Student: One helix glutamate of this target, an antibiotic biosynthesis monooxygenase, sits against neighbouring tyrosines of a designed nanobody. What else does the site want?

The target sequence: MHIYITAIIKSKPVHQEEVYSVLQNMVRETRKEQACLLYDLHQDLKDKNQFIFYEIWENEEGLYLHNQQNYIKEFGYIVSEKLQETPQIYLTRKMPYN

The starting nanobody: EVQLVESGGGVVQPGGSLRLSCAASGFTFRYYVMEWVRQAPGKGPEWVSSIGANGGTKLYADSVKGRFTISRDNSKNTLYLQMNSLRPEDTALYYCARGILYAPGFGPGNFDYSSQGTLVTVSS

Modelled complex:
């Protein structure tokens, strides 16, 4: 069963460019991972400090291995200092529909 | 089904010790960050401690540093909290929670399942 993730990241204004650079590197490196089926970074049209990830992962093991990567640990180091709040992360399943 | 069942709560005198346990089932325990959270009467939830999936990284709230120790045994799917030098202000409902597959440091409150909780009362 695929794991669908939406993650919301709000940079502090003074750190917006640095946070964006870290997130861009995460996109480049994450898309190389075998278990990564989708990894898209979006920016809010009104609040330039708000970034949103939309992700699809093959399984729990793939996501666990992803979270052990150095570029993910690097992002973790900046959370307390450079983000307005802890990232909001939603692990979901795709609901059936027409 | 994800299940987290905690134990070890009770009544203890100030300066005493308690060890909380949280037995996990229904998921691959070693893949997840695990957390302890407490809620004092009439107050909101307060993050206490987090431990990384492999047990290497441990984080503590300032209010418990030096007194509480988080640990885990991945072979037994069990999370622990050793609480020493307990104070009346540590009185709360303590519960364990499964973090969302991220390293500790992504912050408290990023968990998807929690236990029902065990009451710890510190009073003379």
């Amino acid at each position: 069963m695929h794991i669908y993730i939406t993650a919301i990241i709000k940079s502090k204004p003074v750190h917006q460019e640095e946070v964006y650079s870290v997130l861009q590197n995460m996109v480049r490196e994450t898309r190389k991972e075998q278990a990564c089926l989708l990894y898209d970074l979006h920016q809010d049209l009104k609040d330039k400090n708000q970034f949103i990830f939309y992700e699809i992962w093959e399984n729990e093991e793939g996501l666990y291995l992803h979270n052990q990567q150095n570029y993910i640990k690097e992002f973790g180091y900046i959370v307390s200092e450079k983000l307005q709040e802890t990232p909001q992360i939603y692990l979901t399943r795709k609901m059936p529909y027409n | 089904e994800v299940q987290l069942v905690e134990s070890g709560g009770g009544v203890v005198q100030p300066g005493g010790s308690l060890r909380l346990s949280c037995a996990a089932s229904g998921f691959t325990f070693r893949y997840y960050v695990m957390e302890w959270v407490r809620q004092a009467p009439g107050k909101g939830p307060e993050w206490v401690s987090s431990i990384g999936a492999n047990g290497g990284t441990k984080l503590y709230a300032d209010s418990v540093k030096g007194r509480f120790t988080i640990s885990r045994d991945n072979s037994k799917n069990t999370l622990y909290l050793q609480m020493n030098s307990l104070r009346p202000e540590d009185t709360a409902l303590y519960y364990c929670a499964r973090g969302i597959l991220y390293a500790p440091g992504f912050g408290p409150g990023n968990f998807d399942y929690s236990s029902q909780g065990t009451l710890v009362t510190v009073s003379s």

Tutor: Every verdict on binding here, like every structure, comes from prediction rather than measurement. Numbering runs straight along each chain, with no antibody scheme. Mutations are always in the binder, and each candidate is compared with the baseline, the best design so far.

Student: Binder Asn110 hydrogen-bonds to the backbone of Pro87, in a target loop. Is Asn110Lys better, worse or a tie?

Tutor: Better, by prediction, so it joins the baseline. The lysine only grazes Pro87 in this model, and the contacts do not explain the gain.

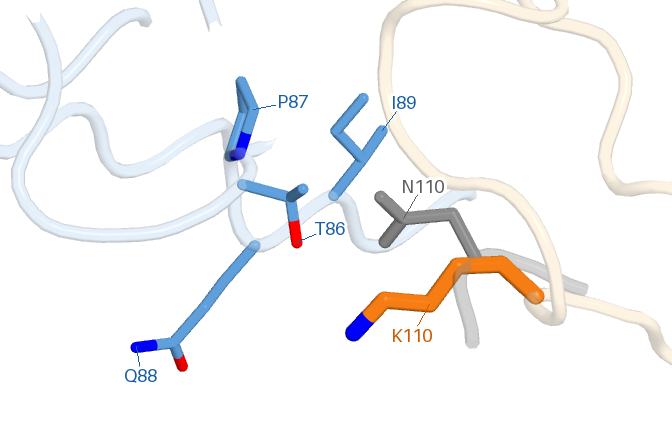
Asn110Lys, with the old side chain gray, the new one orange, and target Thr86, Pro87, Gln88 and Ile89 blue. Throughout, dashed lines are the polar contacts of just the one model drawn; some don't hold up in repeat predictions, and the text doesn't count them.

Student: Binder Tyr102 rests on Ile89, in a target strand. Does Tyr102Ser improve affinity?

Tutor: No, predicted affinity drops, and no reliable pose emerges. Serine probably cannot replace the ring's hydrophobic contact by itself.

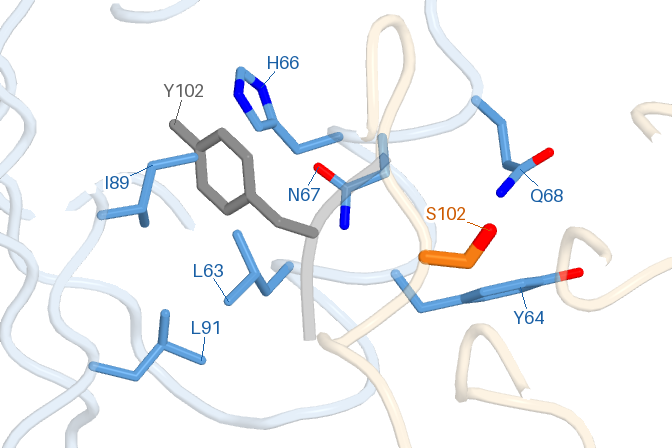
Tyr102Ser laid onto the baseline pose, near target Asn67, Ile89 and Leu91.

Student: Binder Thr28 brushes target Glu60, while Tyr32 lies against that glutamate and hydrogen-bonds to it. Binder Asn54 skims target Tyr64 and Gln68, and Tyr102 meets Ile89. Is Thr28Val + Tyr32Phe + Asn54Arg + Tyr102Asn predicted to be an improvement?

Tutor: No, a large step backward, with the binder's placement uncertain. Losing the Tyr32 hydroxyl and the Tyr102 ring could both matter, but the effects cannot be separated.

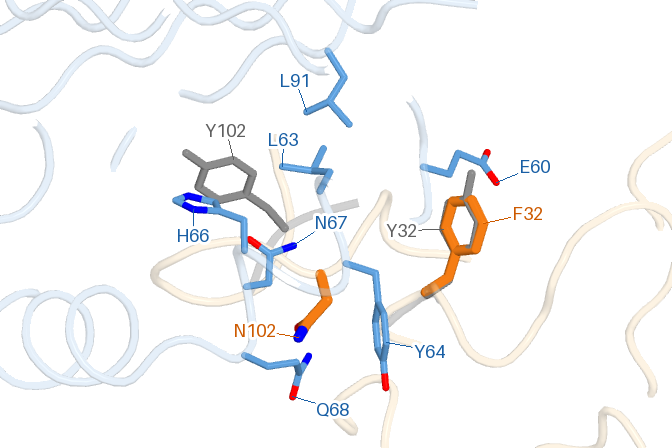
Tyr102Asn and Tyr32Phe laid onto the baseline pose, near target Glu60, Leu63 and Asn67.

Student: Binder Ile100 and Ala103 touch target Ile89 and Ile72, respectively. Estimate whether Ile100Val + Ala103Leu improves, impairs or maintains binding.

Tutor: It likely impairs it severely, and the prediction gives no trustworthy pose. Valine may fall short of the strand, or leucine may crowd the helix.

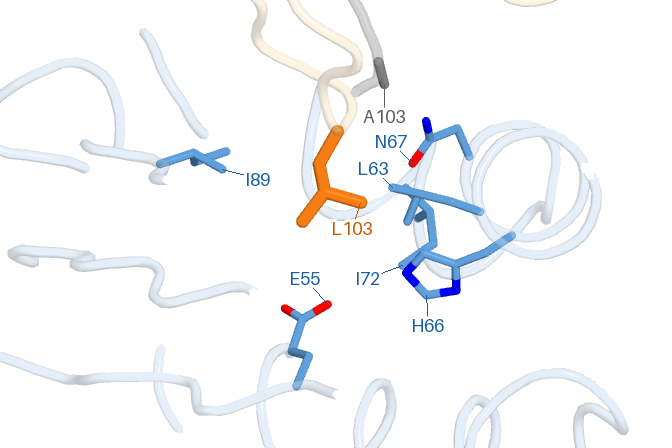
Ala103Leu among target His66, Asn67 and Ile72.

Student: Binder Asn54 has only glancing contact with target Tyr64 and Gln68. Does Asn54Asp hurt or help?

Tutor: It helps predicted binding, so the baseline now carries Asp54 and Lys110. Aspartate adds a negative charge at nearly the same size, but it merely brushes Gln68, leaving the reason unclear.

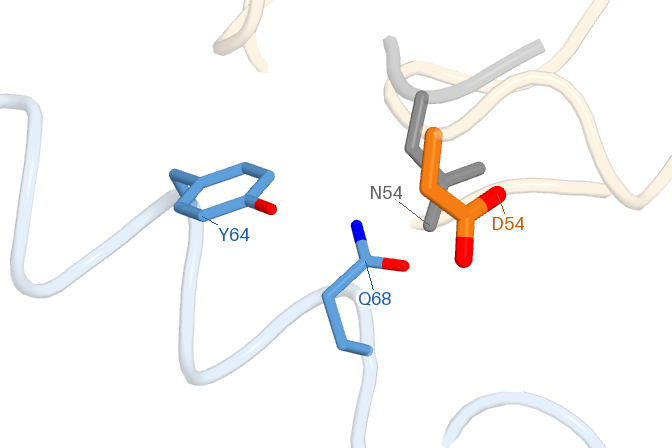
Asn54Asp beside target Tyr64 and Gln68.

Student: Binder Gly107 has no consistent partner on the target. How does Gly107Ile change affinity?

Tutor: It is expected to leave it about unchanged, and the baseline stays. Isoleucine reaches target Thr86 and Pro87, but binder Lys110 loses a hydrogen bond that it makes to the Pro87 backbone in the current baseline. The gain and loss may cancel.

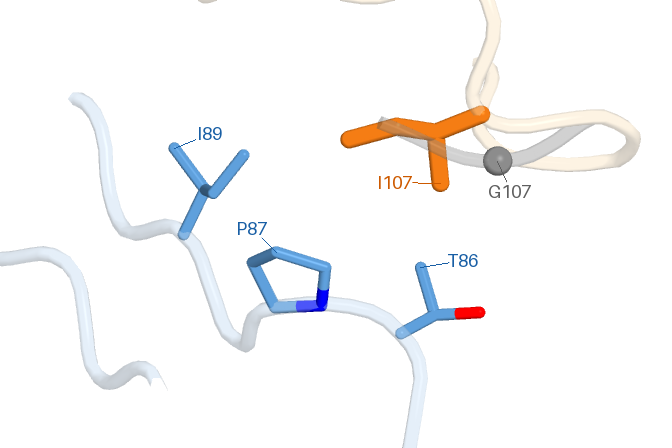
Gly107Ile beside target Thr86, Pro87 and Ile89.

Student: With Asp54 in place, binder Tyr102 still leans on target Ile89. How would you tag Tyr102Ser on this baseline?

Tutor: Worse, as modelled. The pose shifts, with Ser102 making a backbone hydrogen bond to target Asn67 and binder Leu101 meeting target Leu91. However, binder Ala53 leaves target Tyr64, and Lys110 loses its bond to Pro87. The new contacts apparently do not repay those losses and the missing ring.

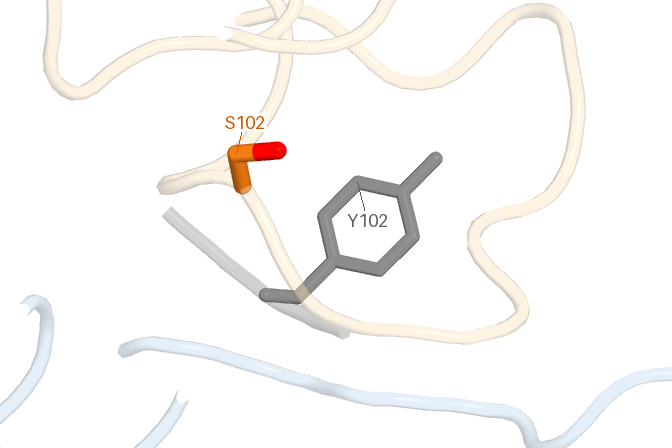
Tyr102Ser, with the old binder laid onto the new pose.

Student: Binder Tyr31 lies across target Glu60, Glu61 and Tyr64. Does Tyr31Met improve affinity?

Tutor: No, computed affinity drops sharply, and the pose is unresolved. A flexible methionine is probably a poor substitute for a broad ring on this helix face.

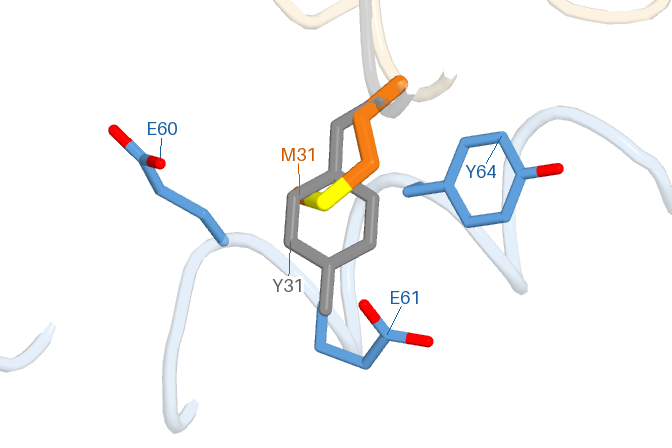
Tyr31Met with target Glu60, Glu61 and Tyr64.

Student: Binder Tyr31 and Tyr32 sit on that helix, Pro104 grazes target Ile72 and Gly76, and binder Phe106 makes no lasting contact. Does Tyr31Ser + Tyr32Phe + Pro104Asp + Phe106Leu improve on the baseline?

Tutor: No, it is a big predicted step backward, without a dependable pose. That fits a need for the Tyr31 ring, although the lost hydroxyl at 32 or a charge near hydrophobic Ile72 could contribute.

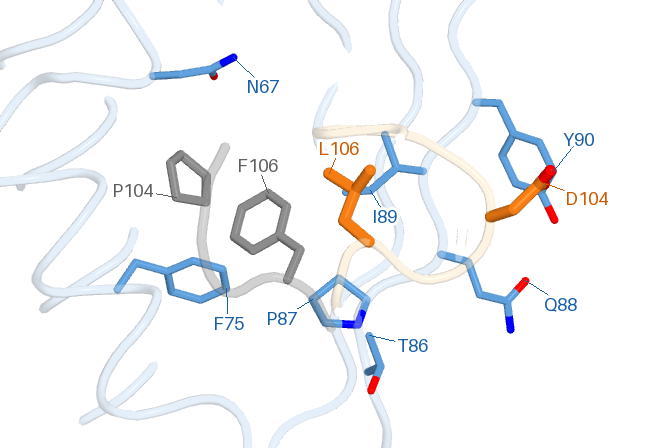
Pro104Asp and Phe106Leu laid onto the baseline pose, near target Phe75, Pro87 and Ile89.

Student: Binder Arg30 just reaches target Tyr64. What is your estimate for Arg30Glu?

Tutor: It is predicted to impair binding greatly. Glutamate still skims Tyr64, but binder Ala53 loses its contact with that ring. Reversing the charge near target Glu60 and Glu61 may cause repulsion, which needs no direct contact.

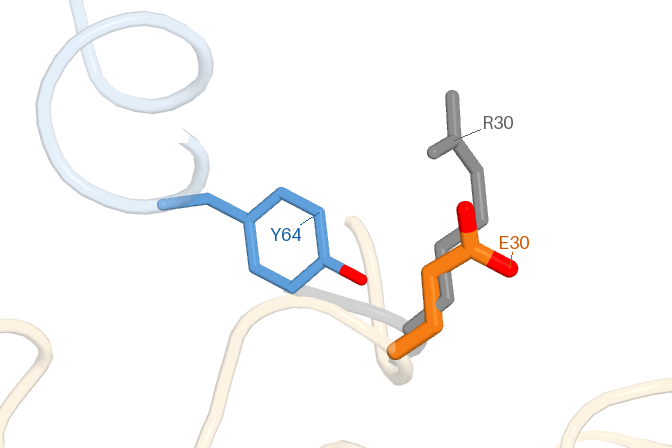
Arg30Glu beside target Tyr64.

Student: Binder Arg30 grazes target Tyr64, and Ala53 rests against that ring. Binder Asp54 brushes target Gln68, and Leu101 now sits on target Glu60 and Leu63. Does Arg30Tyr + Ala53Gly + Asp54Asn + Leu101Ile help or hurt?

Tutor: It hurts badly in the prediction, which cannot place the binder reliably. It undoes the favorable Asp54, removes a positive charge and reshapes side chains facing the helix, so the blame may be shared.

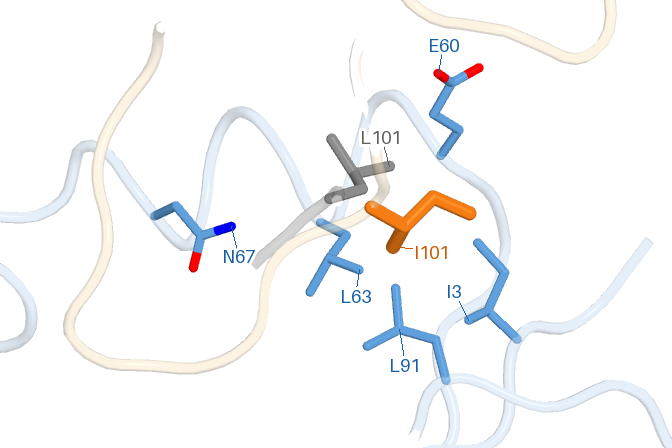
Leu101Ile among target Glu60, Leu63 and Leu91.

Student: Binder Tyr32 hydrogen-bonds to target Glu60, and Ile100 presses on target Ile89. How does Tyr32Phe + Ile100Leu change affinity?

Tutor: It is expected to lower it a great deal. Phenylalanine still touches Glu60 but has no hydroxyl for the bond, leucine hardly reaches Ile89, and Lys110 loses its bond to Pro87. Both conservative swaps erode a contact, and either could be responsible.

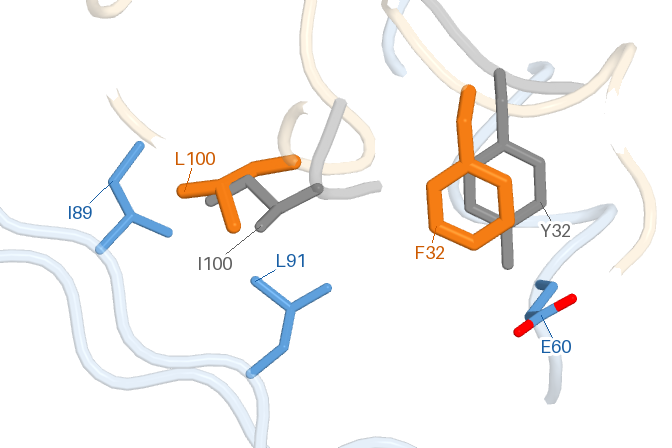
Tyr32Phe + Ile100Leu with target Glu60, Ile89 and Leu91.

Student: Binder Tyr102 meets target Ile89, Pro104 skims target Ile72 and Gly76, Gly107 lacks a steady partner, and Lys110 bonds to the target's Pro87 backbone. Is Tyr102Ser + Pro104Leu + Gly107Ile + Lys110Leu better, worse or a tie?

Tutor: Far better by prediction, and the whole set enters the baseline. Leu104 nestles among target Ile9, Phe53, Phe75, Pro87 and Ile89, while Ile107 covers Pro87 and Leu110 meets target Thr86. Ser102 touches Ile89, and binder Ala103 reaches target Trp57. Backbone hydrogen bonds link binder Ser102 and Gly105 to target Asn67, and Ala103 to target His66.

Filling that hydrophobic pocket is a plausible driver, though Pro104Leu is not isolated. Alone, Tyr102Ser loses and Gly107Ile ties, so perhaps a small residue at 102 suits the loop only when it has another anchor.

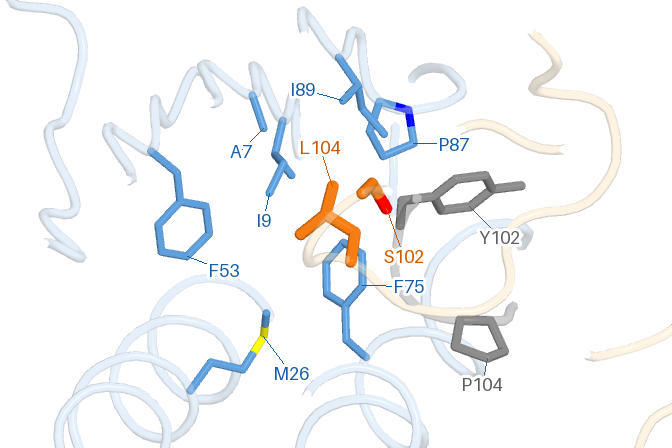
Pro104Leu and Tyr102Ser, with the old binder laid onto the new pose, near target Ile9, Phe53, Phe75 and Ile89.

Student: Now binder Ala103 contacts target Trp57 and His66, Leu104 occupies the pocket, Phe106 has no regular partner, and Ile107 covers target Pro87. Does Ala103Leu + Leu104Phe + Phe106Leu + Ile107Val improve affinity?

Tutor: No, modelled affinity falls steeply. Leu103 meets target Ile5, Glu55 and His66, with a backbone bond to Asn67. Phe104 reaches target Ala7 and Met26 but leaves Phe53, and Val107 moves to target Val79. Meanwhile Ser102 loses Ile89, and Gly105 loses its bond to Asn67. Extra bulk at 103 and 104 may unseat the loop despite the fresh contacts.

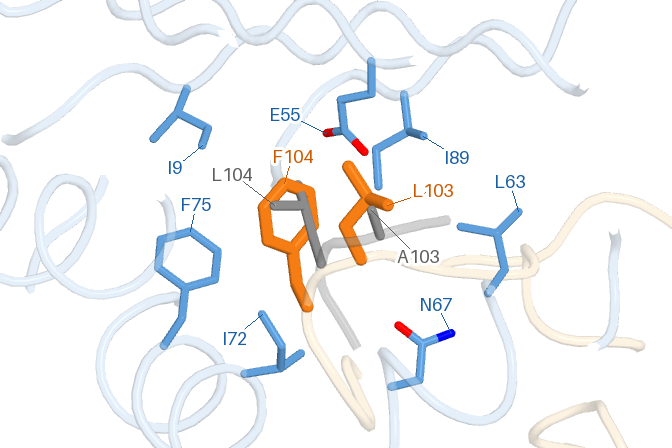
Leu104Phe and Ala103Leu among target Ile9, Glu55, Asn67 and Phe75.

Student: Binder Arg30 still brushes target Tyr64, and Leu104 sits in the pocket. Is Arg30Lys + Leu104Phe predicted to be an improvement?

Tutor: No, a step backward. Lys30 keeps the charge and the light contact. Phe104 adds target Ala7, Met26, Glu55 and a backbone bond to Asn67 while leaving Pro87, and binder Ile100 regains Ile89. But Ser102 loses both Asn67 and Ile89, and Ala103 leaves Trp57. The ring again seems to displace its neighbours, though the lysine could also cost something.

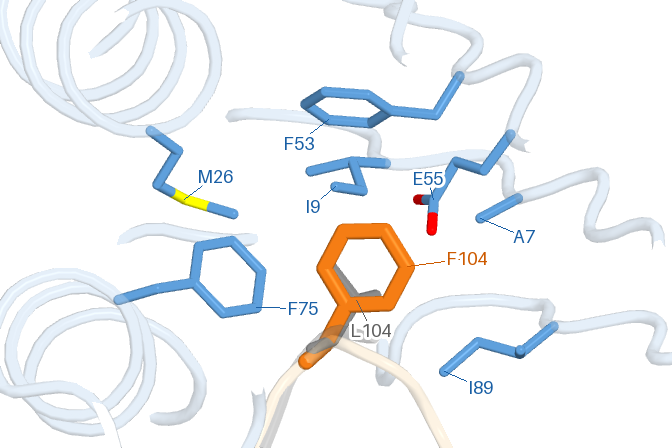
Leu104Phe among target Ala7, Ile9, Met26, Phe53 and Phe75.

Student: Binder Phe106 has no stable contact, and Ile107 lies on target Pro87. Would Phe106Leu + Ile107Leu improve, impair or maintain binding?

Tutor: It likely improves it, according to the prediction, and both mutations are kept. Leu107 spans target Pro87 and Ile89, and binder Ile100 returns to Ile89, although Leu104 loses target Phe53. Leu106 still has no steady partner, so a better fit at 107 is the likelier explanation, but neither mutation is tested alone.

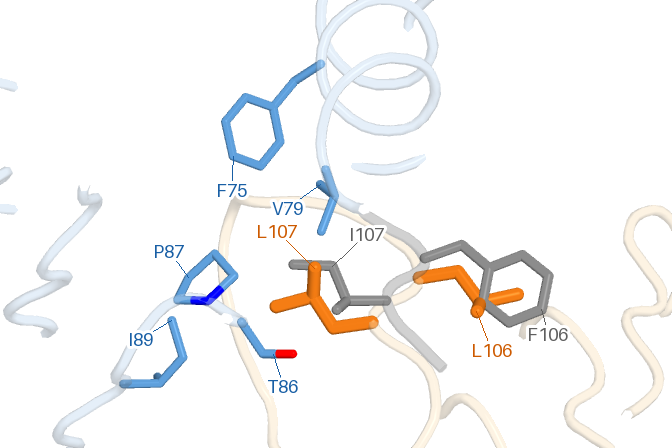
Phe106Leu + Ile107Leu near target Phe75, Val79, Pro87 and Ile89.

Student: Which candidate is best overall?

Tutor: That one, with a confidently modelled interface and predicted binding far better than the start. It differs from the start by Asn54Asp + Tyr102Ser + Pro104Leu + Phe106Leu + Gly107Leu + Asn110Leu.

Its sequence: EVQLVESGGGVVQPGGSLRLSCAASGFTFRYYVMEWVRQAPGKGPEWVSSIGADGGTKLYADSVKGRFTISRDNSKNTLYLQMNSLRPEDTALYYCARGILSALGLLPGLFDYSSQGTLVTVSS

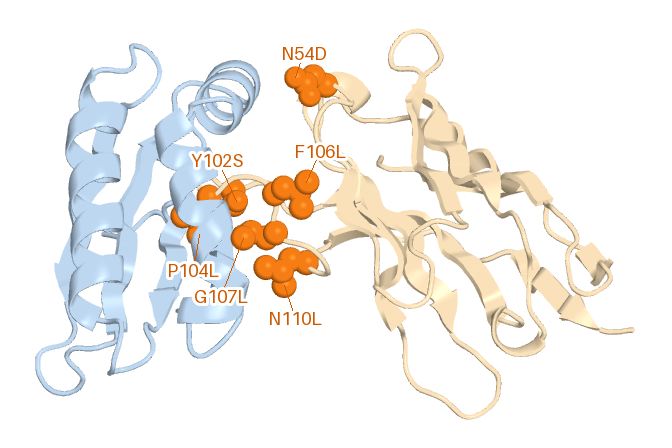
The final complex, with the target pale blue, the binder pale orange and side chains that differ from the start as orange spheres.

Student: So what does this target want from a binder?

Tutor: At the target helix bearing Glu60, Leu63 and Tyr64, the predictions favor the binder's Tyr31 ring and Tyr32 hydroxyl, supported by Ala53 and Leu101. Nearby, they prefer aspartate to asparagine at binder position 54, and arginine to glutamate at 30.

In the hydrophobic pocket lined by target Ile9, Phe75, Pro87 and Ile89, they favor binder Leu104, with aliphatic Ile100, Leu107 and Leu110 covering the target stretch from Thr86 to Ile89. The binder's small Ser102, Ala103 and Gly105 make backbone hydrogen bonds with target His66 and Asn67.

They argue against losing the ring at binder position 31, placing an acid at 30, or shrinking Tyr102 without the accompanying loop mutations. Extra bulk at 103, phenylalanine at 32 or 104, and replacing Ile100 also look unfavorable, though that evidence comes only from combined mutations.